Nanobody recognition of a helical surface on an insect IAP-binding protein

A binding site on the side of a helical protein poses a mixed chemical problem. Exposed leucines and isoleucines lie among charged and amide side chains, and a binder must cover the former without stripping the latter of water and leaving them unpaired. The site examined here belonged to the direct IAP-binding protein with low pI from Hymenoptera, and the binder was a nanobody. All structures and binding outcomes were computed, and none was measured.

The target sequence was: MAFKQITLILKRLKPIQRIVFYATTPMFVHPHPPKKPNDDQKLQFEASNLSYDYLLKQSTINAVNSASEALTVTFTAIETTSKEYRELLTKLIILMNQAILQEVNDSHWDEILLLRSEIQEKKEIIVRFIGYMDYVHKMSEAASEISFLAGMDNLSITLTQRIDDALSKIQIEKNSNSELETEYTKVQEESIRNCK

The starting nanobody sequence was: EVQLVESGGGLVQPGGSLRLSCAASGRTFSGSIAGWYRQAPGKGRELVAGISSSGNYAGYADSVKGRFTISRDNAKNTLYLQMNSLRPEDTAVYYCAFIPDYSEIKNPSDGFYWGQGTLVTVSS

Here is the predicted structure of the unmutated complex.
């Protein structure tokens, strides 16, 4: 079923029927093993498991899983790009110090120029990922709150811990980047002072 | 009065490994950025690897990335270069260097410091 066809079906449904459609209509058909009935008393309550309470709990679990994945992916992108950024910055700082303290050839200046371009690109990417993380954070906090409201306290507590862990790890990356950026600023200021 | 002494160079076959050491004396370099440079015959001296004063951040030339590892032991005032998967193109005289922090330079002679160099030859 094409995405546009699914969209048209959803527009015809009432809000609760859309929730049921999303929760009970997978995009790919899987064989479902038949569940054995638990008790005769539960058969009627299992037919009512499509209640708003059941559907909200299922959607909440999905939101938490998506938020947790987004936290991990976004942090990994920030971490990986930050490590590459710090490697380039370390090389640049050394080459700049050398150029201030001794005579260097044109090839040395060419490498400095190339590194400054690459570093600027990596910094822009890091800034964009951190900006994206702000929205992932907001989404994750909302998922934690609805988990608490849905009576799933363990899920809410676990997600809150994952949010705090991701933010702490990102702060470590920011601090490490800032250390080298401060050192680069010192070298850049010295380079300017040595202009005749 | 500052002396940098490189060691660990030699003749090695392609694919082999060497570990270079640079012992510094005459002052403590725990506050200095450091690096390994190399100079092949008929070529200029190039930065191979650099390391921050803390040893926490390192950068490499593209030609050696993944094969070489720079490290330092600030307590021993020593810089290291572990060279793996050596190639004939790595043949050069290798120099260690320490770059002082500008705020710590008190005399004109406290500038950039070079070692004497250690020859690395990679040949079958």
């Amino acid at each position: 079923m094409a995405f546009k066809q699914i969209t048209l079906i959803l527009k015809r449904l009432k809000p609760i029927q859309r929730i049921v459609f999303y929760a009970t209509t997978p995009m790919f058909v899987h064989p479902h093993p038949p569940k054995k009935p638990n008790d005769d008393q539960k058969l009627q309550f299992e037919a009512s498991n499509l209640s708003y309470d059941y559907l909200l709990k299922q959607s909440t679990i999905n939101a938490v899983n998506s938020a947790s994945e987004a936290l991990t992916v976004t942090f990994t992108a920030i971490e990986t790009t930050s490590k590459e950024y710090r490697e380039l910055l370390t090389k640049l700082i050394i080459l700049m110090n050398q150029a201030i303290l001794q005579e260097v050839n044109d090839s040395h200046w060419d490498e400095i120029l190339l590194l400054r371009s690459e570093i600027q690109e990596k910094k822009e990417i890091i800034v964009r990922f951190i900006g994206y993380m702000d929205y992932v954070h907001k989404m994750s906090e909302a998922a934690s709150e609805i988990s608490f409201l849905a009576g799933m306290d363990n899920l809410s507590i676990t997600l809150t811990q994952r949010i705090d862990d991701a933010l702490s790890k990102i702060q470590i990356e920011k601090n490490s980047n800032s250390e080298l950026e401060t050192e680069y600023t010192k070298v850049q200021e010295e380079s300017i002072r040595n202009c005749k | 009065e500052v002396q940098l002494v490189e060691s660990g160079g030699g003749l090695v076959q392609p694919g082999g490994s060497l570990r270079l050491s640079c012992a510094a004396s005459g002052r403590t370099f725990s506050g200095s950025i450091a690096g390994w440079y190399r100079q092949a015959p008929g070529k200029g001296r190039e930065l191979v690897a650099g390391i921050s004063s803390s040893g926490n951040y390192a950068g490499y030339a593209d030609s050696v990335k993944g094969r070489f590892t720079i490290s330092r032991d600030n307590a021993k005032n020593t810089l290291y270069l572990q060279m793996n998967s050596l190639r004939p193109e790595d043949t050069a005289v290798y120099y260690c260097a320490f770059i002082p922090d500008y705020s710590e330079i008190k005399n004109p002679s406290d500038g950039f410091y070079w070692g004497q160099g250690t020859l690395v030859t990679v040949s079958s």

Residues were numbered sequentially along each chain, without an antibody numbering scheme. In the starting model, binder residues I33, L47 and I99 gathered around target I94, binder Y37 and F112 met target Q98, and binder Y102 and I105 covered target L101. Binder Y57 hydrogen-bonded to target E179, and binder K65 formed a salt bridge with target E87. Each new design was made by substituting nanobody residues in the best design so far and was judged against it.

The first design changed Y to W at position 57 and F to Y at position 112, and was predicted to be harmful. Besides its hydrogen bond, binder Y57 had lain against target R86, S176 and L180, while binder F112 had rested on target Q98. The variant could not be placed reliably, so loss of the Y57 hydroxyl was only a possible cause. The starting design was retained.

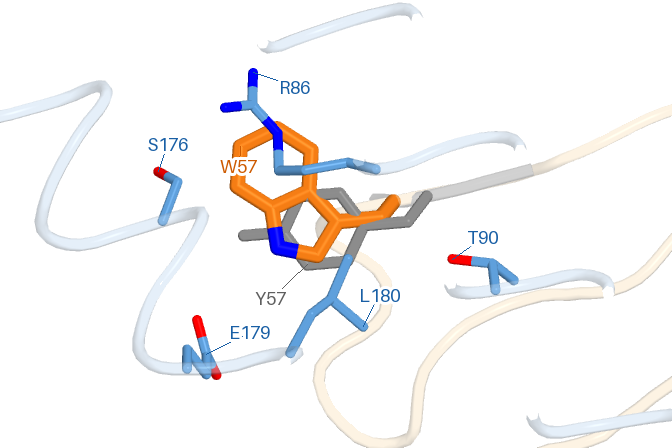
Y to W at position 57, with the old side chain in gray, the new one in orange and target R86, T90, S176, E179 and L180 in blue. Each close-up shows one of several predicted models, with close polar atoms joined by dashes; only those that persist from model to model count as bonds in the text.

Substituting I to F at position 33 and D to E at position 101 was predicted to be very helpful. In CDR1, I33 had touched only target I94, whereas F33 also reached T90, I93, L180 and E183, spanning two helical segments. In CDR3, D101 had lacked a stable partner, but the longer E101 formed a salt bridge with target K186, although it also approached the like charge of target E183. Binder L47 gained contact with target K91. Wider burial and charge pairing may both have contributed, and this became the best design so far.

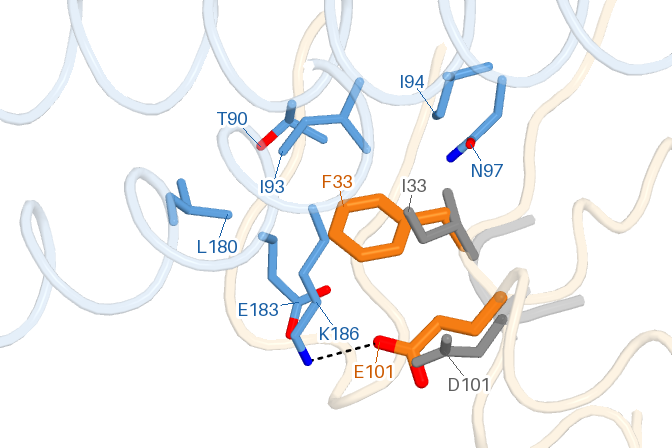
I to F at position 33 and D to E at position 101, with target T90, I93, I94, N97, L180, E183 and K186.

The next design, I to M at position 99 and Y to N at position 102, was predicted to be strongly harmful. Binder I99 had sat against target I94 and N97, and binder Y102 against target I100, L101 and E190. No dependable complex emerged. A small amide would probably cover that surface less well than a ring, though the flexible methionine could also have been responsible.

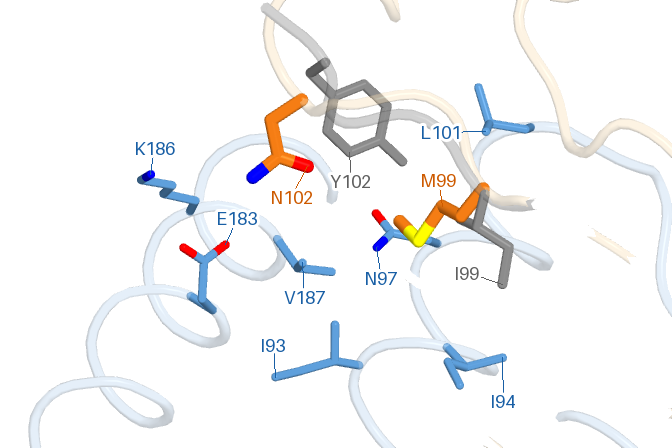
I to M at position 99 and Y to N at position 102, overlaid on the earlier pose near target I94, N97, L101 and V187.

For S to N at position 52 with E to G at position 101, the predicted effect was very harmful. Binder S52 had only grazed target T90, while binder E101 had paired with target K186. The new binding geometry was uncertain, but glycine could not have kept that salt bridge and may have loosened CDR3.

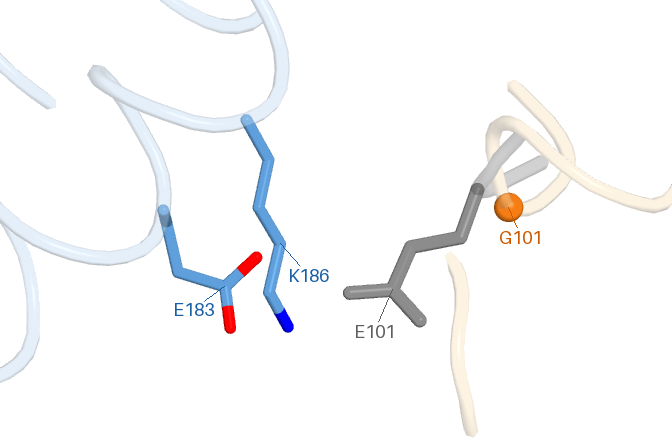
E to G at position 101, overlaid on the earlier pose beside target E183 and K186.

Changing Y to I at position 102 and F to Y at position 112 was predicted to do considerable harm. The first substitution removed the ring lying on target I100, L101 and E190, and the second added a hydroxyl to the ring on target Q98, L101 and Q102. Without a trustworthy model, neither could be singled out, although both designs containing Y112 had fared poorly.

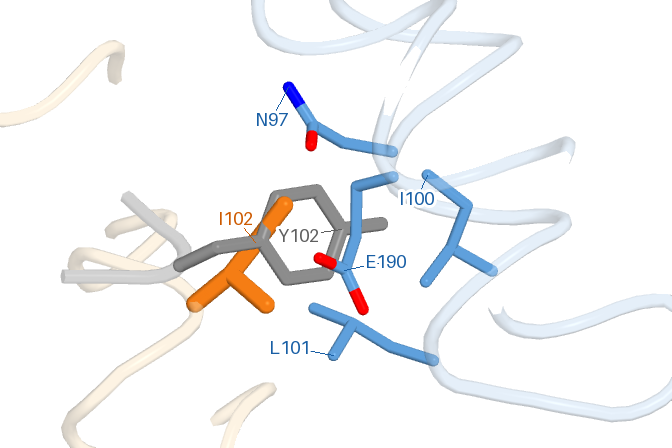
Y to I at position 102, with target N97, I100, L101 and E190.

A design combining A to S at position 58 with E to L at position 101 was predicted to be highly harmful. Binder A58 had made only marginal contact with target E87 and T90. Leucine would have ended any repulsion from target E183 but also the attraction to target K186. No convincing complex was obtained, consistent with the salt bridge being worth its cost.

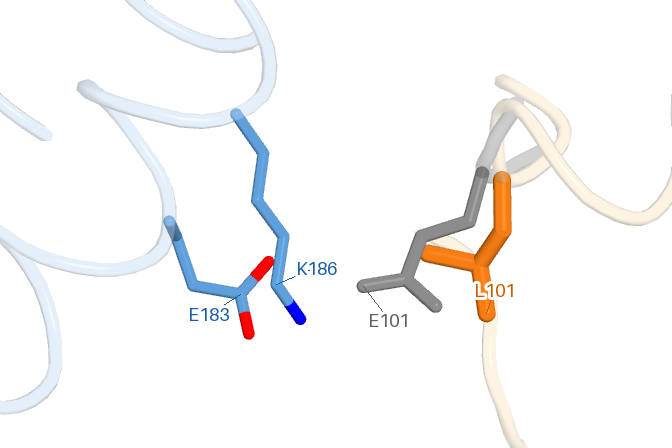
E to L at position 101, superimposed on the earlier pose with target E183 and K186.

Reverting F to I at position 33 while substituting P to G at position 100 came out as very harmful in the prediction. Binder I33 kept target T90 and I93 but lost I94, L180 and E183. Binder G100 gave up the proline's contact with target L101, as did binder I105. Binder E101 no longer lay near target E183, which evidently did not compensate for the thinner packing.

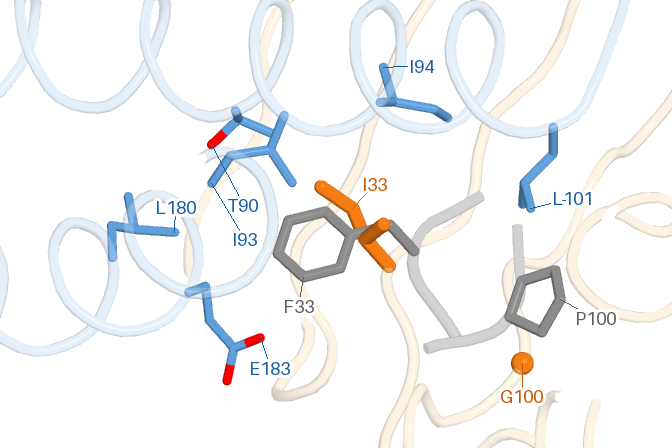
F to I at position 33 and P to G at position 100, with target T90, I93, I94, L101, L180 and E183.

The pairing of G to H at position 50 and Y to F at position 57 was predicted to be severely harmful, and it yielded no reliable placement. Binder G50 had just brushed target T90 and I94, perhaps leaving too little room for histidine. Phenylalanine preserved the ring at position 57 but lacked the hydroxyl suited to bonding with target E179.

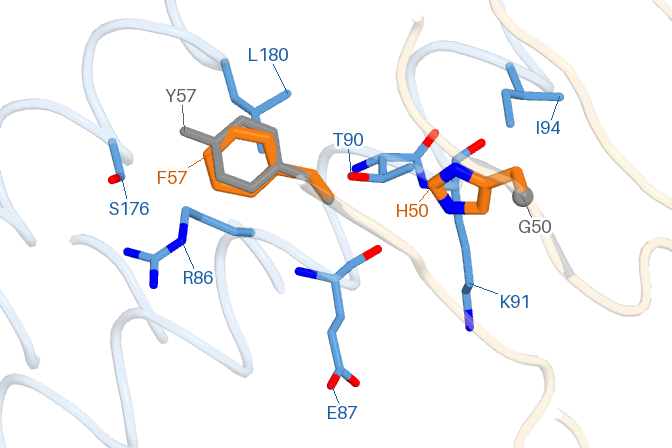
G to H at position 50 and Y to F at position 57, overlaid on the earlier pose near target R86, T90, I94, S176 and L180.

With F to L at position 33 and P to G at position 100, the change was predicted to be harmless but no improvement, and it was not carried forward. Binder L33 contacted target I93, I94 and N97, giving up T90, L180 and E183. Binder G100 scarcely reached target L101, but binder P108 now lay against it. This design differed from the earlier G100 design only at position 33, so leucine was favored over isoleucine in that setting, possibly because it maintained contact with target I94.

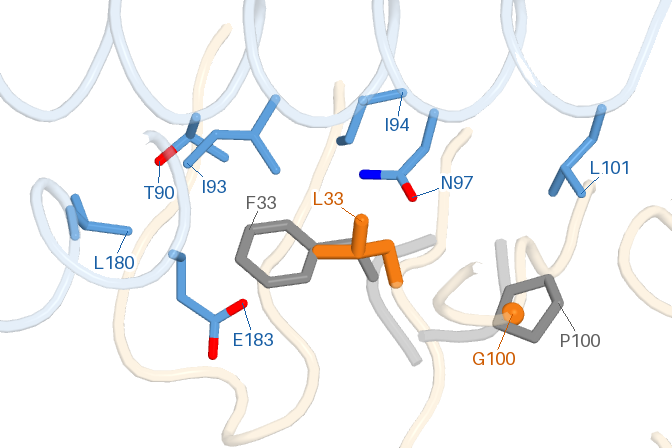
F to L at position 33 and P to G at position 100, with target T90, I93, I94, N97, L101, L180 and E183.

A large harmful effect was predicted for I to Q at position 99 together with Y to S at position 102. Polar side chains replaced those that had covered target I94, I100 and L101, and the binder's position became uncertain. As with the earlier substitutions at this pair, lost nonpolar coverage was a plausible reason.

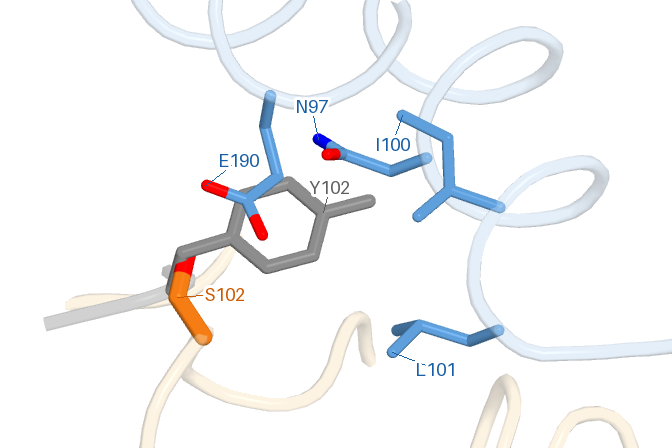
Y to S at position 102, laid onto the earlier pose with target N97, I100, L101 and E190.

Substituting I to K at position 105 and F to N at position 112 was predicted to be strongly harmful. Both original side chains had lain against target L101. No credible arrangement was found, perhaps because a charge and a short amide made poor neighbors for that leucine.

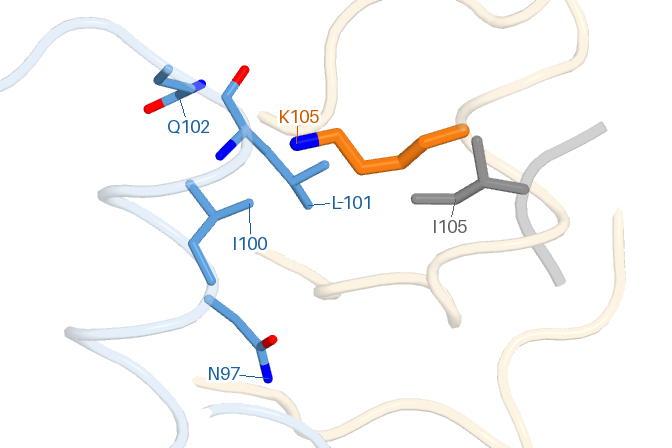
I to K at position 105, overlaid on the earlier pose with target N97, I100, L101 and Q102.

The design with S to N at position 32 and P to L at position 108 was predicted to be helpful, and it became the best design so far. Neither position touched the target consistently, before or after. Binder E101 lost its proximity to target E183, which may have eased repulsion, but the contacts did not otherwise explain the gain.

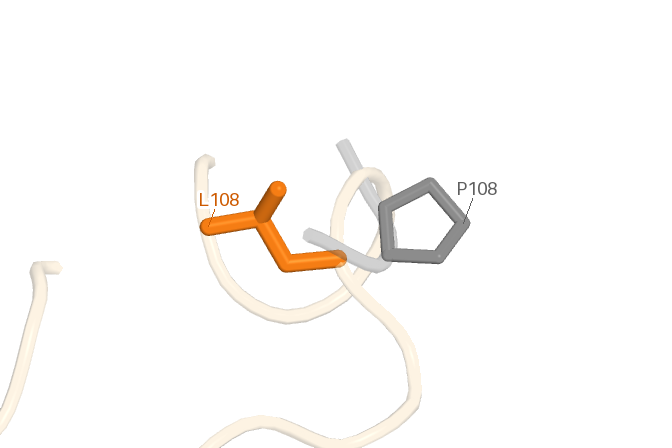
P to L at position 108, with no target residue close enough to be drawn.

On this background, F to L at position 29 and P to V at position 100 were predicted to be very harmful. Neither position held a lasting target contact in either model, yet the nanobody shifted on the site. An indirect effect on loop shape was one possible explanation.

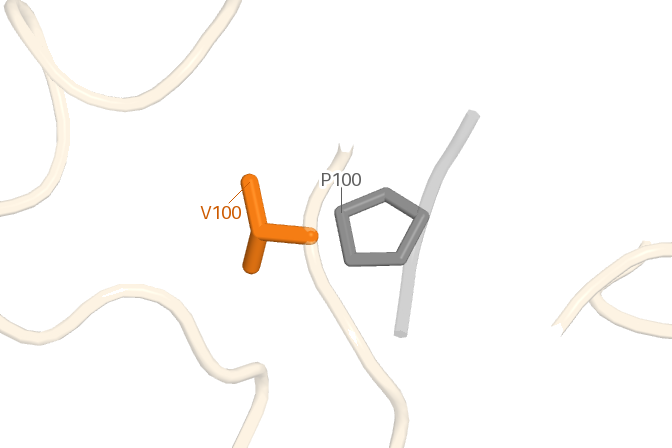
P to V at position 100, with the old binder laid onto the new pose and no target residue within drawing range.

When F to L at position 29 was combined with E to D at position 104, the result was predicted to be highly harmful. The original residues had no persistent target partners and the variant had no well-defined placement, so contacts offered no explanation. The two poor results with L29 suggested, without proving, that F29 supported CDR1.

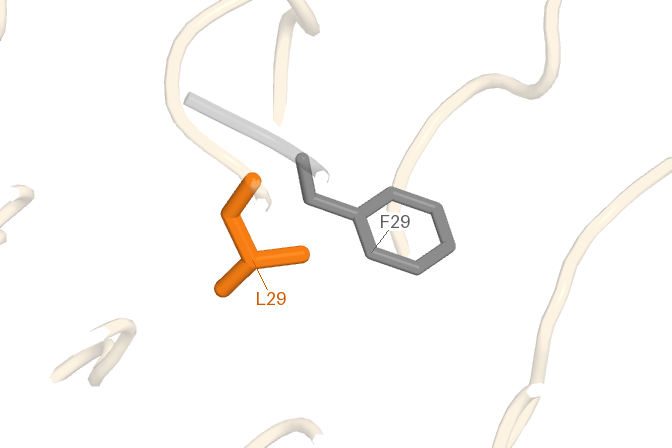
F to L at position 29, overlaid on the earlier pose with no target residue near enough to show.

Changing F to I at position 33 and I to G at position 105 was predicted to be severely harmful. This removed both the ring reaching from target I94 to L180 and a side chain covering target L101. The complex could not be modelled with confidence, plausibly because both patches were weakened.

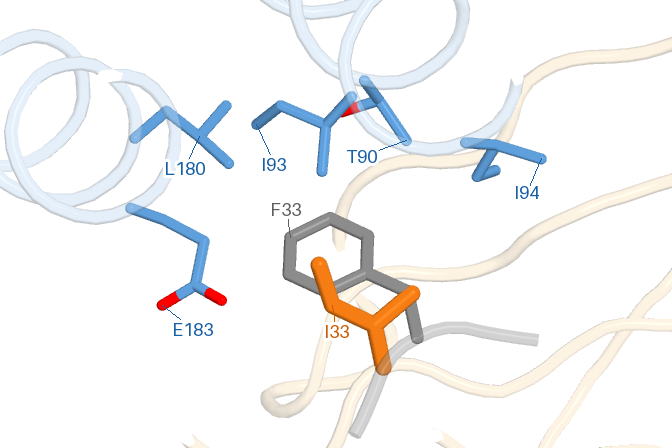
F to I at position 33, with target T90, I93, I94, L180 and E183.

The best design overall carried N32, F33, E101 and L108. It was predicted to be far better than the start, with moderate confidence in its interface.

Its sequence was: EVQLVESGGGLVQPGGSLRLSCAASGRTFSGNFAGWYRQAPGKGRELVAGISSSGNYAGYADSVKGRFTISRDNAKNTLYLQMNSLRPEDTAVYYCAFIPEYSEIKNLSDGFYWGQGTLVTVSS

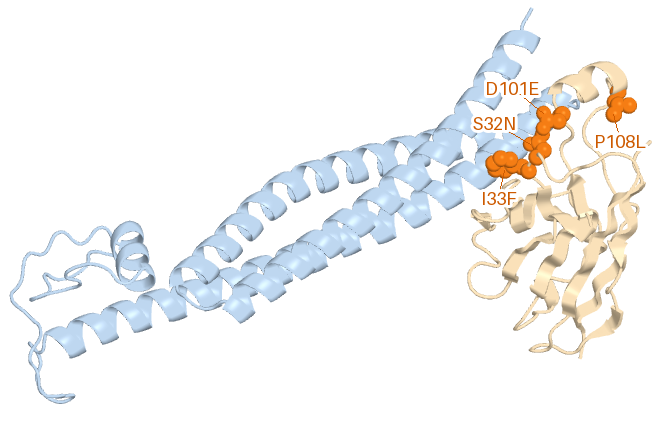
The whole final complex, with the target in pale blue, the binder in pale orange and side chains differing from the start as orange spheres.

The predictions favored broad nonpolar coverage of target I94 and L101. Around target I94, this meant binder L47 and I99 with phenylalanine at position 33, where leucine was tolerated and isoleucine did poorly. Binder I105 and F112 covered target L101, and binder Y102 finally lay against target N97 and E190, hydrogen-bonding to N97. Polar pairs completed the modelled interface: binder Y37 with target Q98, binder Y57 with target E179, binder K65 with target E87, and a backbone hydrogen bond between binder Y60 and target K91. Glutamate was favored at binder position 101, although its salt bridge was not among the final model's steady contacts.

The predictions disfavored designs with smaller or more polar residues at the CDR3 packing positions, loss of Y57, added bulk at G50 or replacement of F29. Because substitutions came in pairs, these cautions applied more firmly to the combinations than to any single residue.